# A helical minibinder against a Bacteroides oxidoreductase

A tryptophan that follows a proline in a surface loop is the landmark of this site. The target is a pyridine nucleotide-disulfide oxidoreductase from Bacteroides, or possibly one domain of it, and the binder is a 66-residue miniprotein with three helices. All structures and outcomes here are computed, with no binding measurement behind them.

Target sequence: MIKKIIYISLIWMVFHGASLHAASLLVEAESFTEKGGWVVDQQFMDLMGSPYLLAHGLGSPVENASTNVQLPENGTYYIFVRTYNWTSPWQEGEGPGLFGLSVNGKKISYRLGIIGNQWIWQYAGQYQATEKNIHIVLHDLKGFDGRCDAIYFTTRKDDIPPSDMAALNNFRRAKLGLLAPPKQNHMI

Starting binder: MSREEKKKLFKEYMKKRKAQAKEIKEKYKDTEELKRKRDEHYRHFRSIYQRFYKGDPDAMKDFLKQ

That tryptophan is the target's Trp90, and it shares its loop with Trp86. Other loops supply Leu58 and Phe144, while strands carry Asp41, Leu54, His56 and Asp145. The binder lays mainly its first two helices across this surface. Each trial makes one substitution in the baseline, the best design so far.

## 1. Phe10→Ala

The interaction between the target and the Phe10→Ala variant is predicted to be essentially unaffected. In helix 1, Phe10 rests against the target's Trp86, Thr87, Trp90 and Gln91, whereas alanine reaches only Trp90. The binder's Tyr42 also loses some packing. The ring appears dispensable in this background, despite its contacts, but removing it gains nothing and the baseline stays.

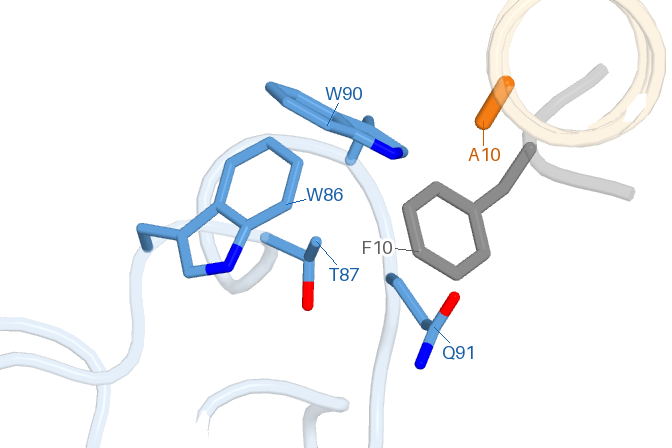
Phe10→Ala beside target Trp86, Thr87, Trp90 and Gln91, with the old side chain gray, the new one orange and target residues blue. Only one of the repeated predictions is pictured each time, with dashes for its possible hydrogen bonds; some don't hold up in repeat predictions, and the text doesn't count them.

## 2. Leu34→Thr

Introducing Leu34→Thr sharply lowers the binder's predicted affinity. Leu34, in helix 2, only grazes the target's Leu58, yet the variant has no reliable bound arrangement. So faint a contact cannot explain this. Threonine branches at its β-carbon, which helices tend to dislike, so the damage may lie in the binder's own structure.

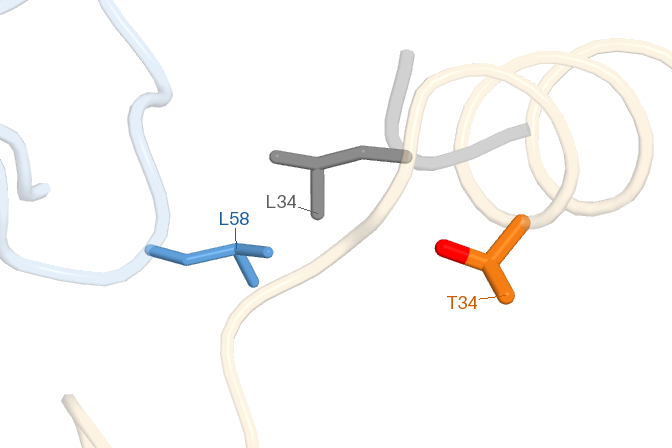
Leu34→Thr near target Leu58, with the variant laid onto the earlier design's pose.

## 3. Arg17→His

Arg17→His is an affinity-reducing change in the modelled complex. From helix 1, arginine hydrogen-bonds to the target's His56, lies against Phe144 and forms a salt bridge with Asp145. Histidine keeps only the Phe144 contact, and a new salt bridge from binder Arg3 to target Glu92 does not rescue it. This short, mostly neutral side chain seems to surrender the polar links without adding packing in return.

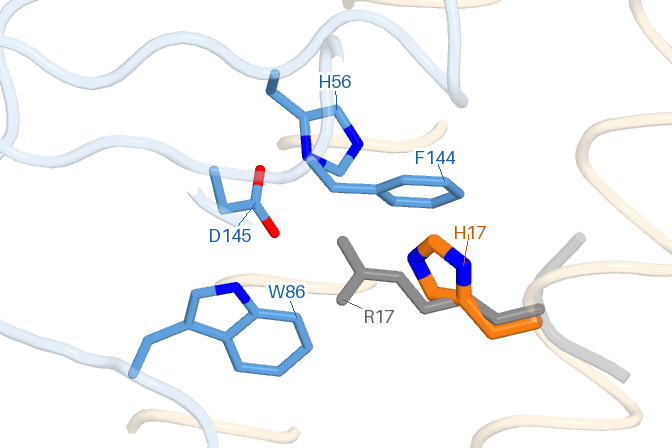
Arg17→His among target His56, Trp86, Phe144 and Asp145.

## 4. Ala21→Leu

The Ala21→Leu variant is predicted to be a worse binder than the baseline. Ala21, in helix 1, sits against the target's Leu58. Leucine keeps that contact and reaches Phe144 too, but the binder's Lys25 loses both its packing on Leu58 and its hydrogen bond to that residue's backbone. The extra bulk probably holds the helix away from the loop.

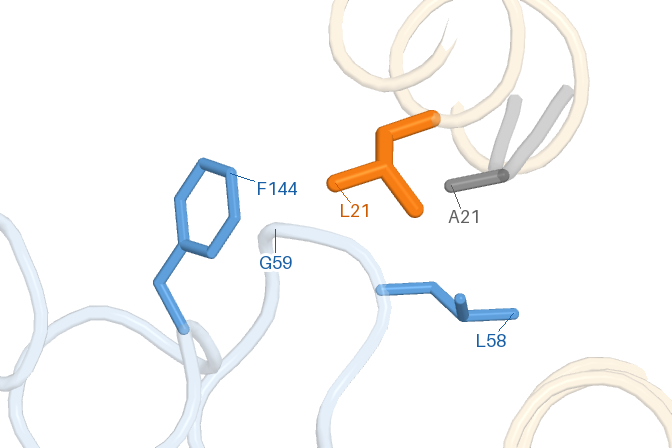
Ala21→Leu with target Leu58, Gly59 and Phe144.

## 5. Ile24→Val

With Ile24→Val, the binder may well bind the target more avidly, according to the prediction. Both side chains meet the target's Leu58 from helix 1. The gains appear farther off, where the binder's Lys7 and Tyr53 now contact Trp90. Trimming a methyl group may let the binder settle differently, though the local contacts do not show how. Val24 is carried forward in the new baseline.

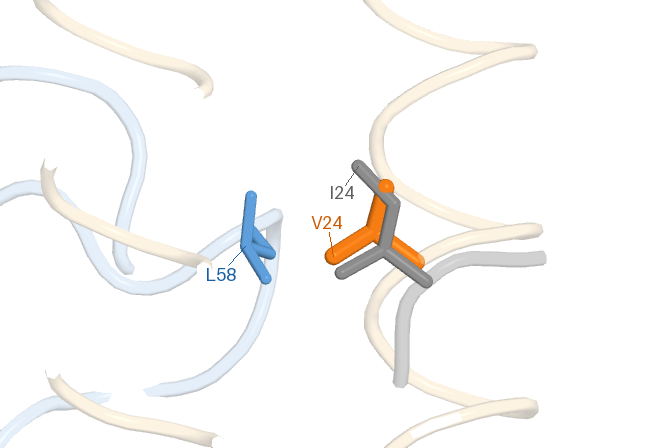
Ile24→Val against target Leu58.

## 6. Phe10→Trp

The Phe10→Trp variant underperforms the baseline in predicted binding. Tryptophan retains phenylalanine's contacts with the target's Trp86, Thr87 and Trp90 and adds a hydrogen bond to Gln91. However, the binder's Lys7 comes off Trp90. Since alanine was tolerated here, I suspect there is little to gain from extra bulk, and that the larger ring crowds its neighbor.

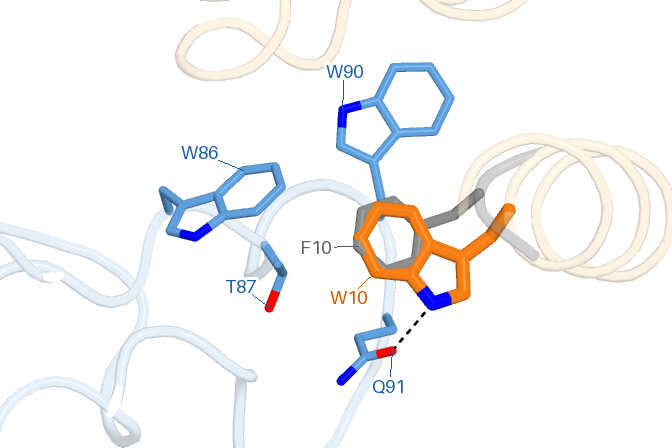
Phe10→Trp with target Trp86, Thr87, Trp90 and Gln91, the old binder laid onto the new pose.

## 7. Ala21→Gly

The modelled interaction with the target suffers badly in the Ala21→Gly variant. Without alanine's methyl group, this position hardly reaches the target's Leu58, and the binder shifts. Its Lys25 loses the hydrogen bond to the Leu58 backbone, and its Lys7 loses a salt bridge to target Glu92. Glycine also tends to loosen helices. Taken with the leucine result, this suggests a space sized for a methyl group.

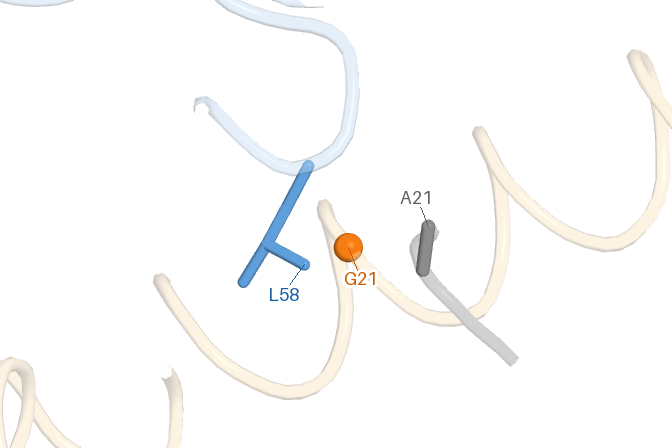
Ala21→Gly next to target Leu58.

## 8. Tyr13→Phe

Introducing Tyr13→Phe lowers the computed affinity for the target. Tyr13, in helix 1, just brushes the target's Trp86, and phenylalanine makes no lasting contact at all. Only a hydroxyl has gone, and it had no evident hydrogen-bond partner on the target, so the contacts explain little of the loss.

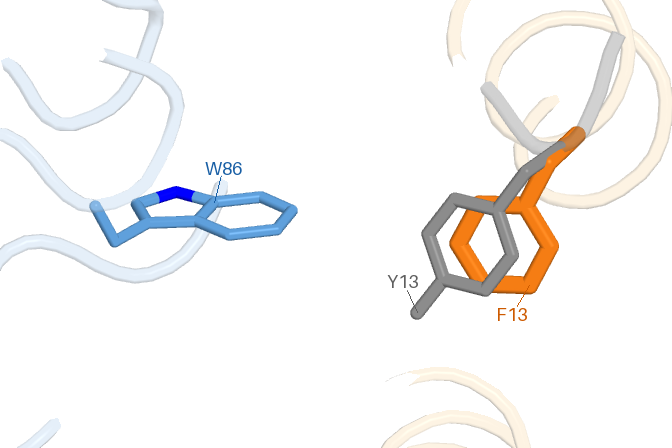
Tyr13→Phe near target Trp86.

## 9. Tyr49→Phe

Tyr49→Phe is predicted to be an affinity-reducing change. From helix 2, Tyr49 contacts the target's Gln43, Trp86 and Trp90 and hydrogen-bonds to the Trp86 backbone. Phenylalanine cannot make that bond, and it leaves both tryptophans to lie against Gln43 and Phe44. The binder's Lys7 also lets go of target Trp90 and Glu92. The hydroxyl seems to tether the ring to the tryptophan loop.

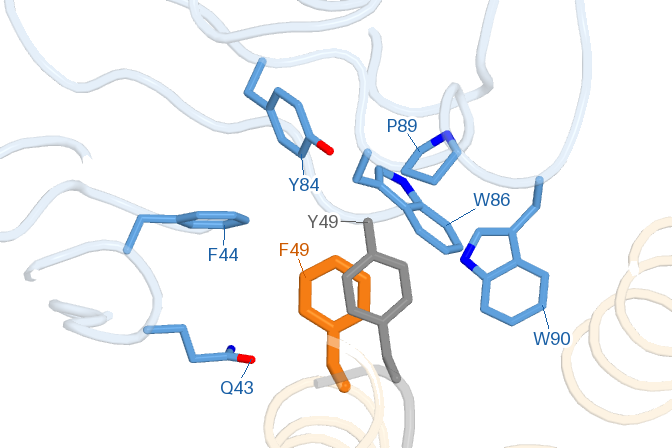
Tyr49→Phe among target Gln43, Phe44, Tyr84, Trp86, Pro89 and Trp90.

## 10. Arg38→Glu

The Arg38→Glu variant is modelled as a far worse binder than the baseline. Arg38, in helix 2, runs along the target's His56, Gly57 and Leu58 and forms a salt bridge with Glu63. Glutamate retains only the Leu58 contact, and the binder's Val24 and Lys25 lose links to that leucine. Shortening the side chain and bringing a negative charge toward Glu63 probably both contribute.

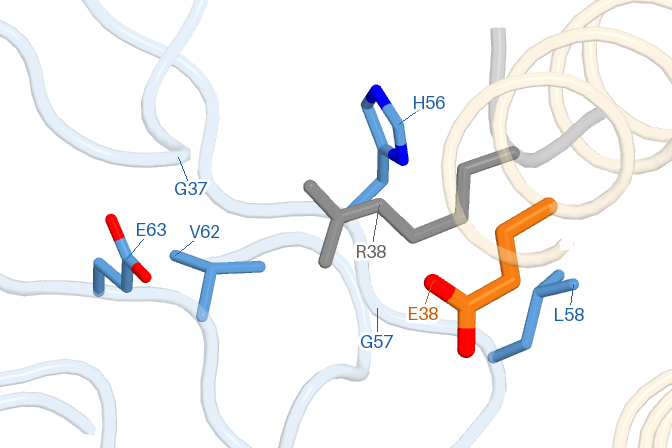
Arg38→Glu with target His56, Gly57, Leu58 and Glu63.

## 11. Tyr42→Asn

With Tyr42→Asn, the binder is expected to hold the target less avidly. Tyr42 extends from helix 2 across the target's Asp41, Leu54, His56 and Asp145, hydrogen-bonding to Asp41, Gln43 and Arg147. Asparagine engages only His56, through packing and hydrogen bonds, while the binder's Arg17, Arg38 and His41 each lose a link to that histidine. The small amide apparently cannot span the strands and competes with its neighbors instead.

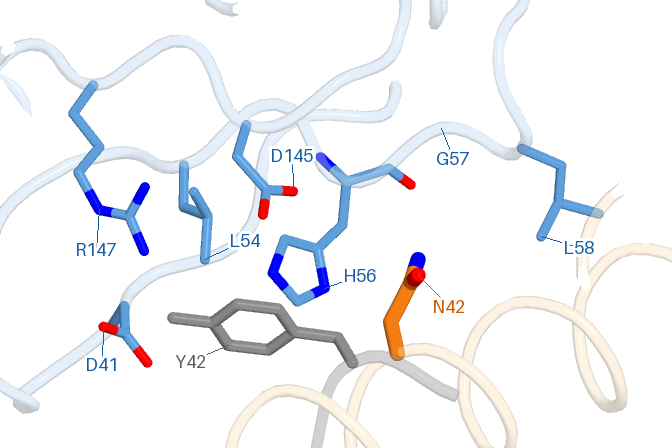
Tyr42→Asn with target Asp41, Leu54, His56, Asp145 and Arg147.

## 12. Lys6→Val

In predicted binding, the Lys6→Val variant falls far short of the baseline. Lys6, early in helix 1, has only a glancing contact with the target's Trp90, yet with valine no dependable pose emerges. The interface offers little explanation. Replacing a charged, helix-friendly residue with a β-branched hydrophobic one may unsettle the helix.

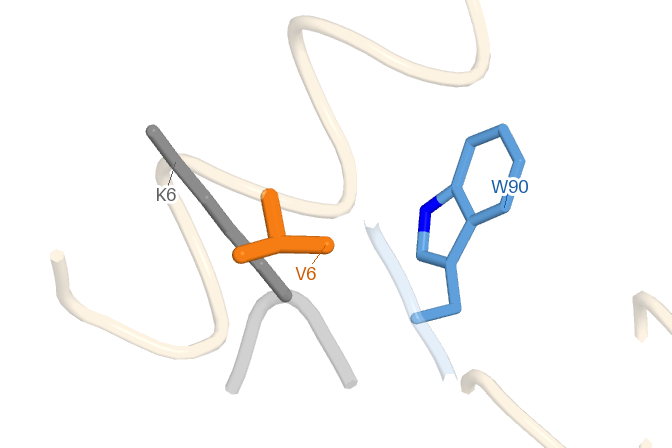
Lys6→Val near target Trp90.

## 13. Arg17→Phe

The interaction between the target and the Arg17→Phe variant is predicted to benefit. In this baseline, arginine hydrogen-bonds to the target's His56, touches Trp86 and pairs with Asp145. Phenylalanine gives up the polar links but nestles among His56, Trp86 and Phe144. A hydrophobic ring that engages this whole aromatic cluster seems to repay the lost salt bridge, as the smaller, more polar histidine did not. Phe17 joins Val24 in the baseline.

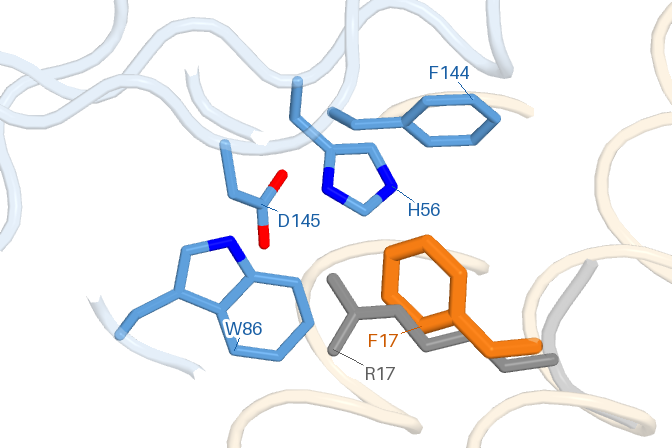
Arg17→Phe among target His56, Trp86, Phe144 and Asp145.

## 14. Phe10→Ile

Introducing Phe10→Ile greatly lowers the binder's predicted affinity. Phe10 now lies against the target's Thr87 and Trp90, and the isoleucine variant cannot be placed with confidence. Loss of the ring alone is an unlikely cause, given the alanine result, although that came from an earlier baseline. Isoleucine's β-branch may fit poorly in the helix or against the loop.

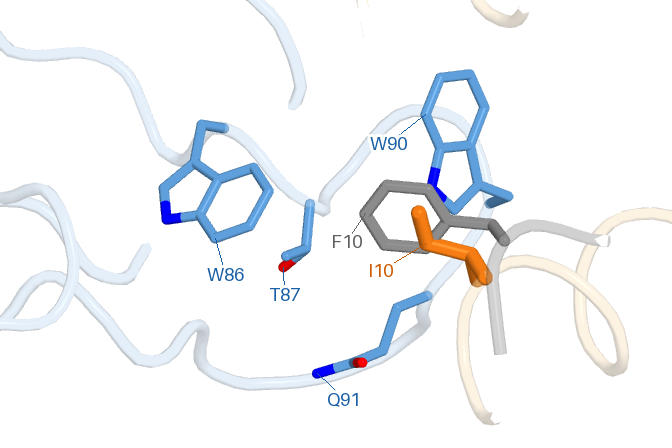
Phe10→Ile with target Trp86, Thr87, Trp90 and Gln91.

## 15. Tyr42→Lys

Tyr42→Lys is a strongly affinity-reducing change in the model. Tyrosine here hydrogen-bonds to the target's Asp41 and covers Leu54 and His56, while lysine yields no trustworthy complex. A positive charge might look attractive beside Asp41, but lysine, like asparagine, lacks the flat ring that this surface appears to need.

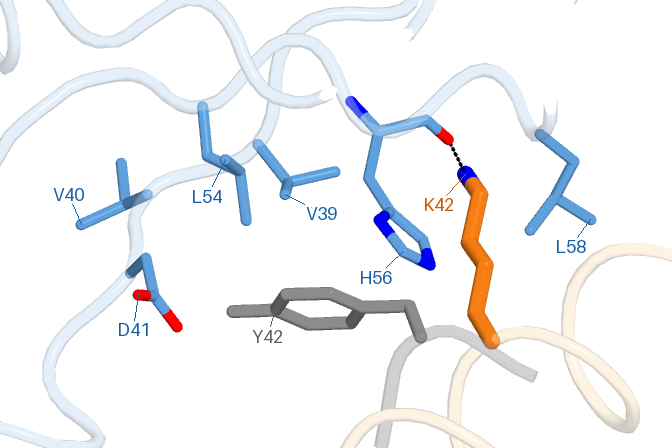
Tyr42→Lys with target Asp41, Leu54, His56 and Leu58.

## 16. Leu34→Val

The Leu34→Val variant is computed to bind far worse than the baseline. Leucine's faint contact with the target's Leu58 disappears and the binder moves. Its Phe10 and Tyr13 pick up target Trp86, but its Lys18 leaves Phe144 and its Lys25 leaves Leu58. Valine is nonpolar, so threonine's hydroxyl is unlikely to be the whole problem at this position. Both replacements are shorter than leucine and β-branched, which may disturb how the binder's helices fit together.

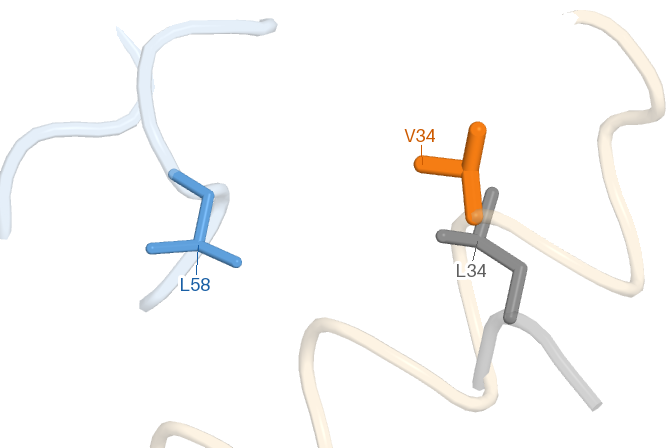
Leu34→Val near target Leu58.

## What this target wants

The best design overall carries Ile24→Val and Arg17→Phe. It is predicted to bind far better than the starting design, with a confidently modelled interface.

Final binder: MSREEKKKLFKEYMKKFKAQAKEVKEKYKDTEELKRKRDEHYRHFRSIYQRFYKGDPDAMKDFLKQ

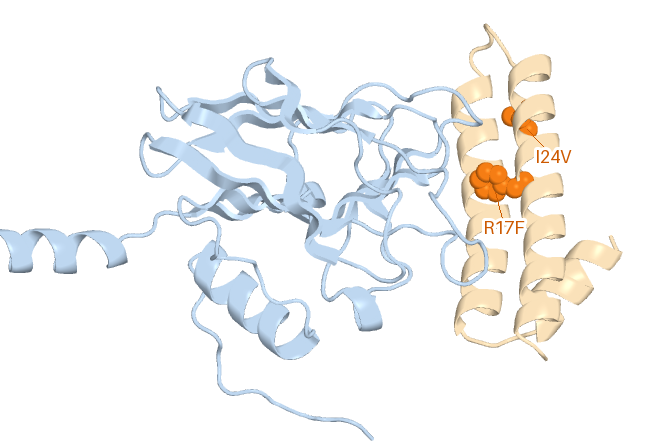
The final complex, with the target pale blue, the binder pale orange and the side chains changed from the start as orange spheres.

The predictions favor aromatic side chains across the middle of the site. On the binder, that means phenylalanine at 17 among the target's His56, Trp86 and Phe144, tyrosine at 42 covering Leu54 and His56 and bonding to Asp41, and tyrosine at 49 bonding to the Trp86 backbone. The binder's Lys7, Phe10, Phe52 and Tyr53 surround target Trp90, although position 10 tolerated alanine in the starting design.

Around the target's Leu58, the predictions favor a close fit, with the binder's Ala21 and Val24 against the side chain and its long, positive Arg38 along the loop. Binder Lys25 was never substituted, but its hydrogen bond to the Leu58 backbone disappears in several poorer variants, so it looks worth preserving.

The models argue against glycine or leucine at binder position 21, an acid at 38, histidine at 17, tryptophan at 10, asparagine or lysine at 42, and removing the hydroxyl at 13 or 49. They are especially unfavorable to the β-branched replacements tried at 6, 10 and 34, even where the original residue scarcely meets the target. Position 24, already β-branched, does better in the predictions with the smaller valine.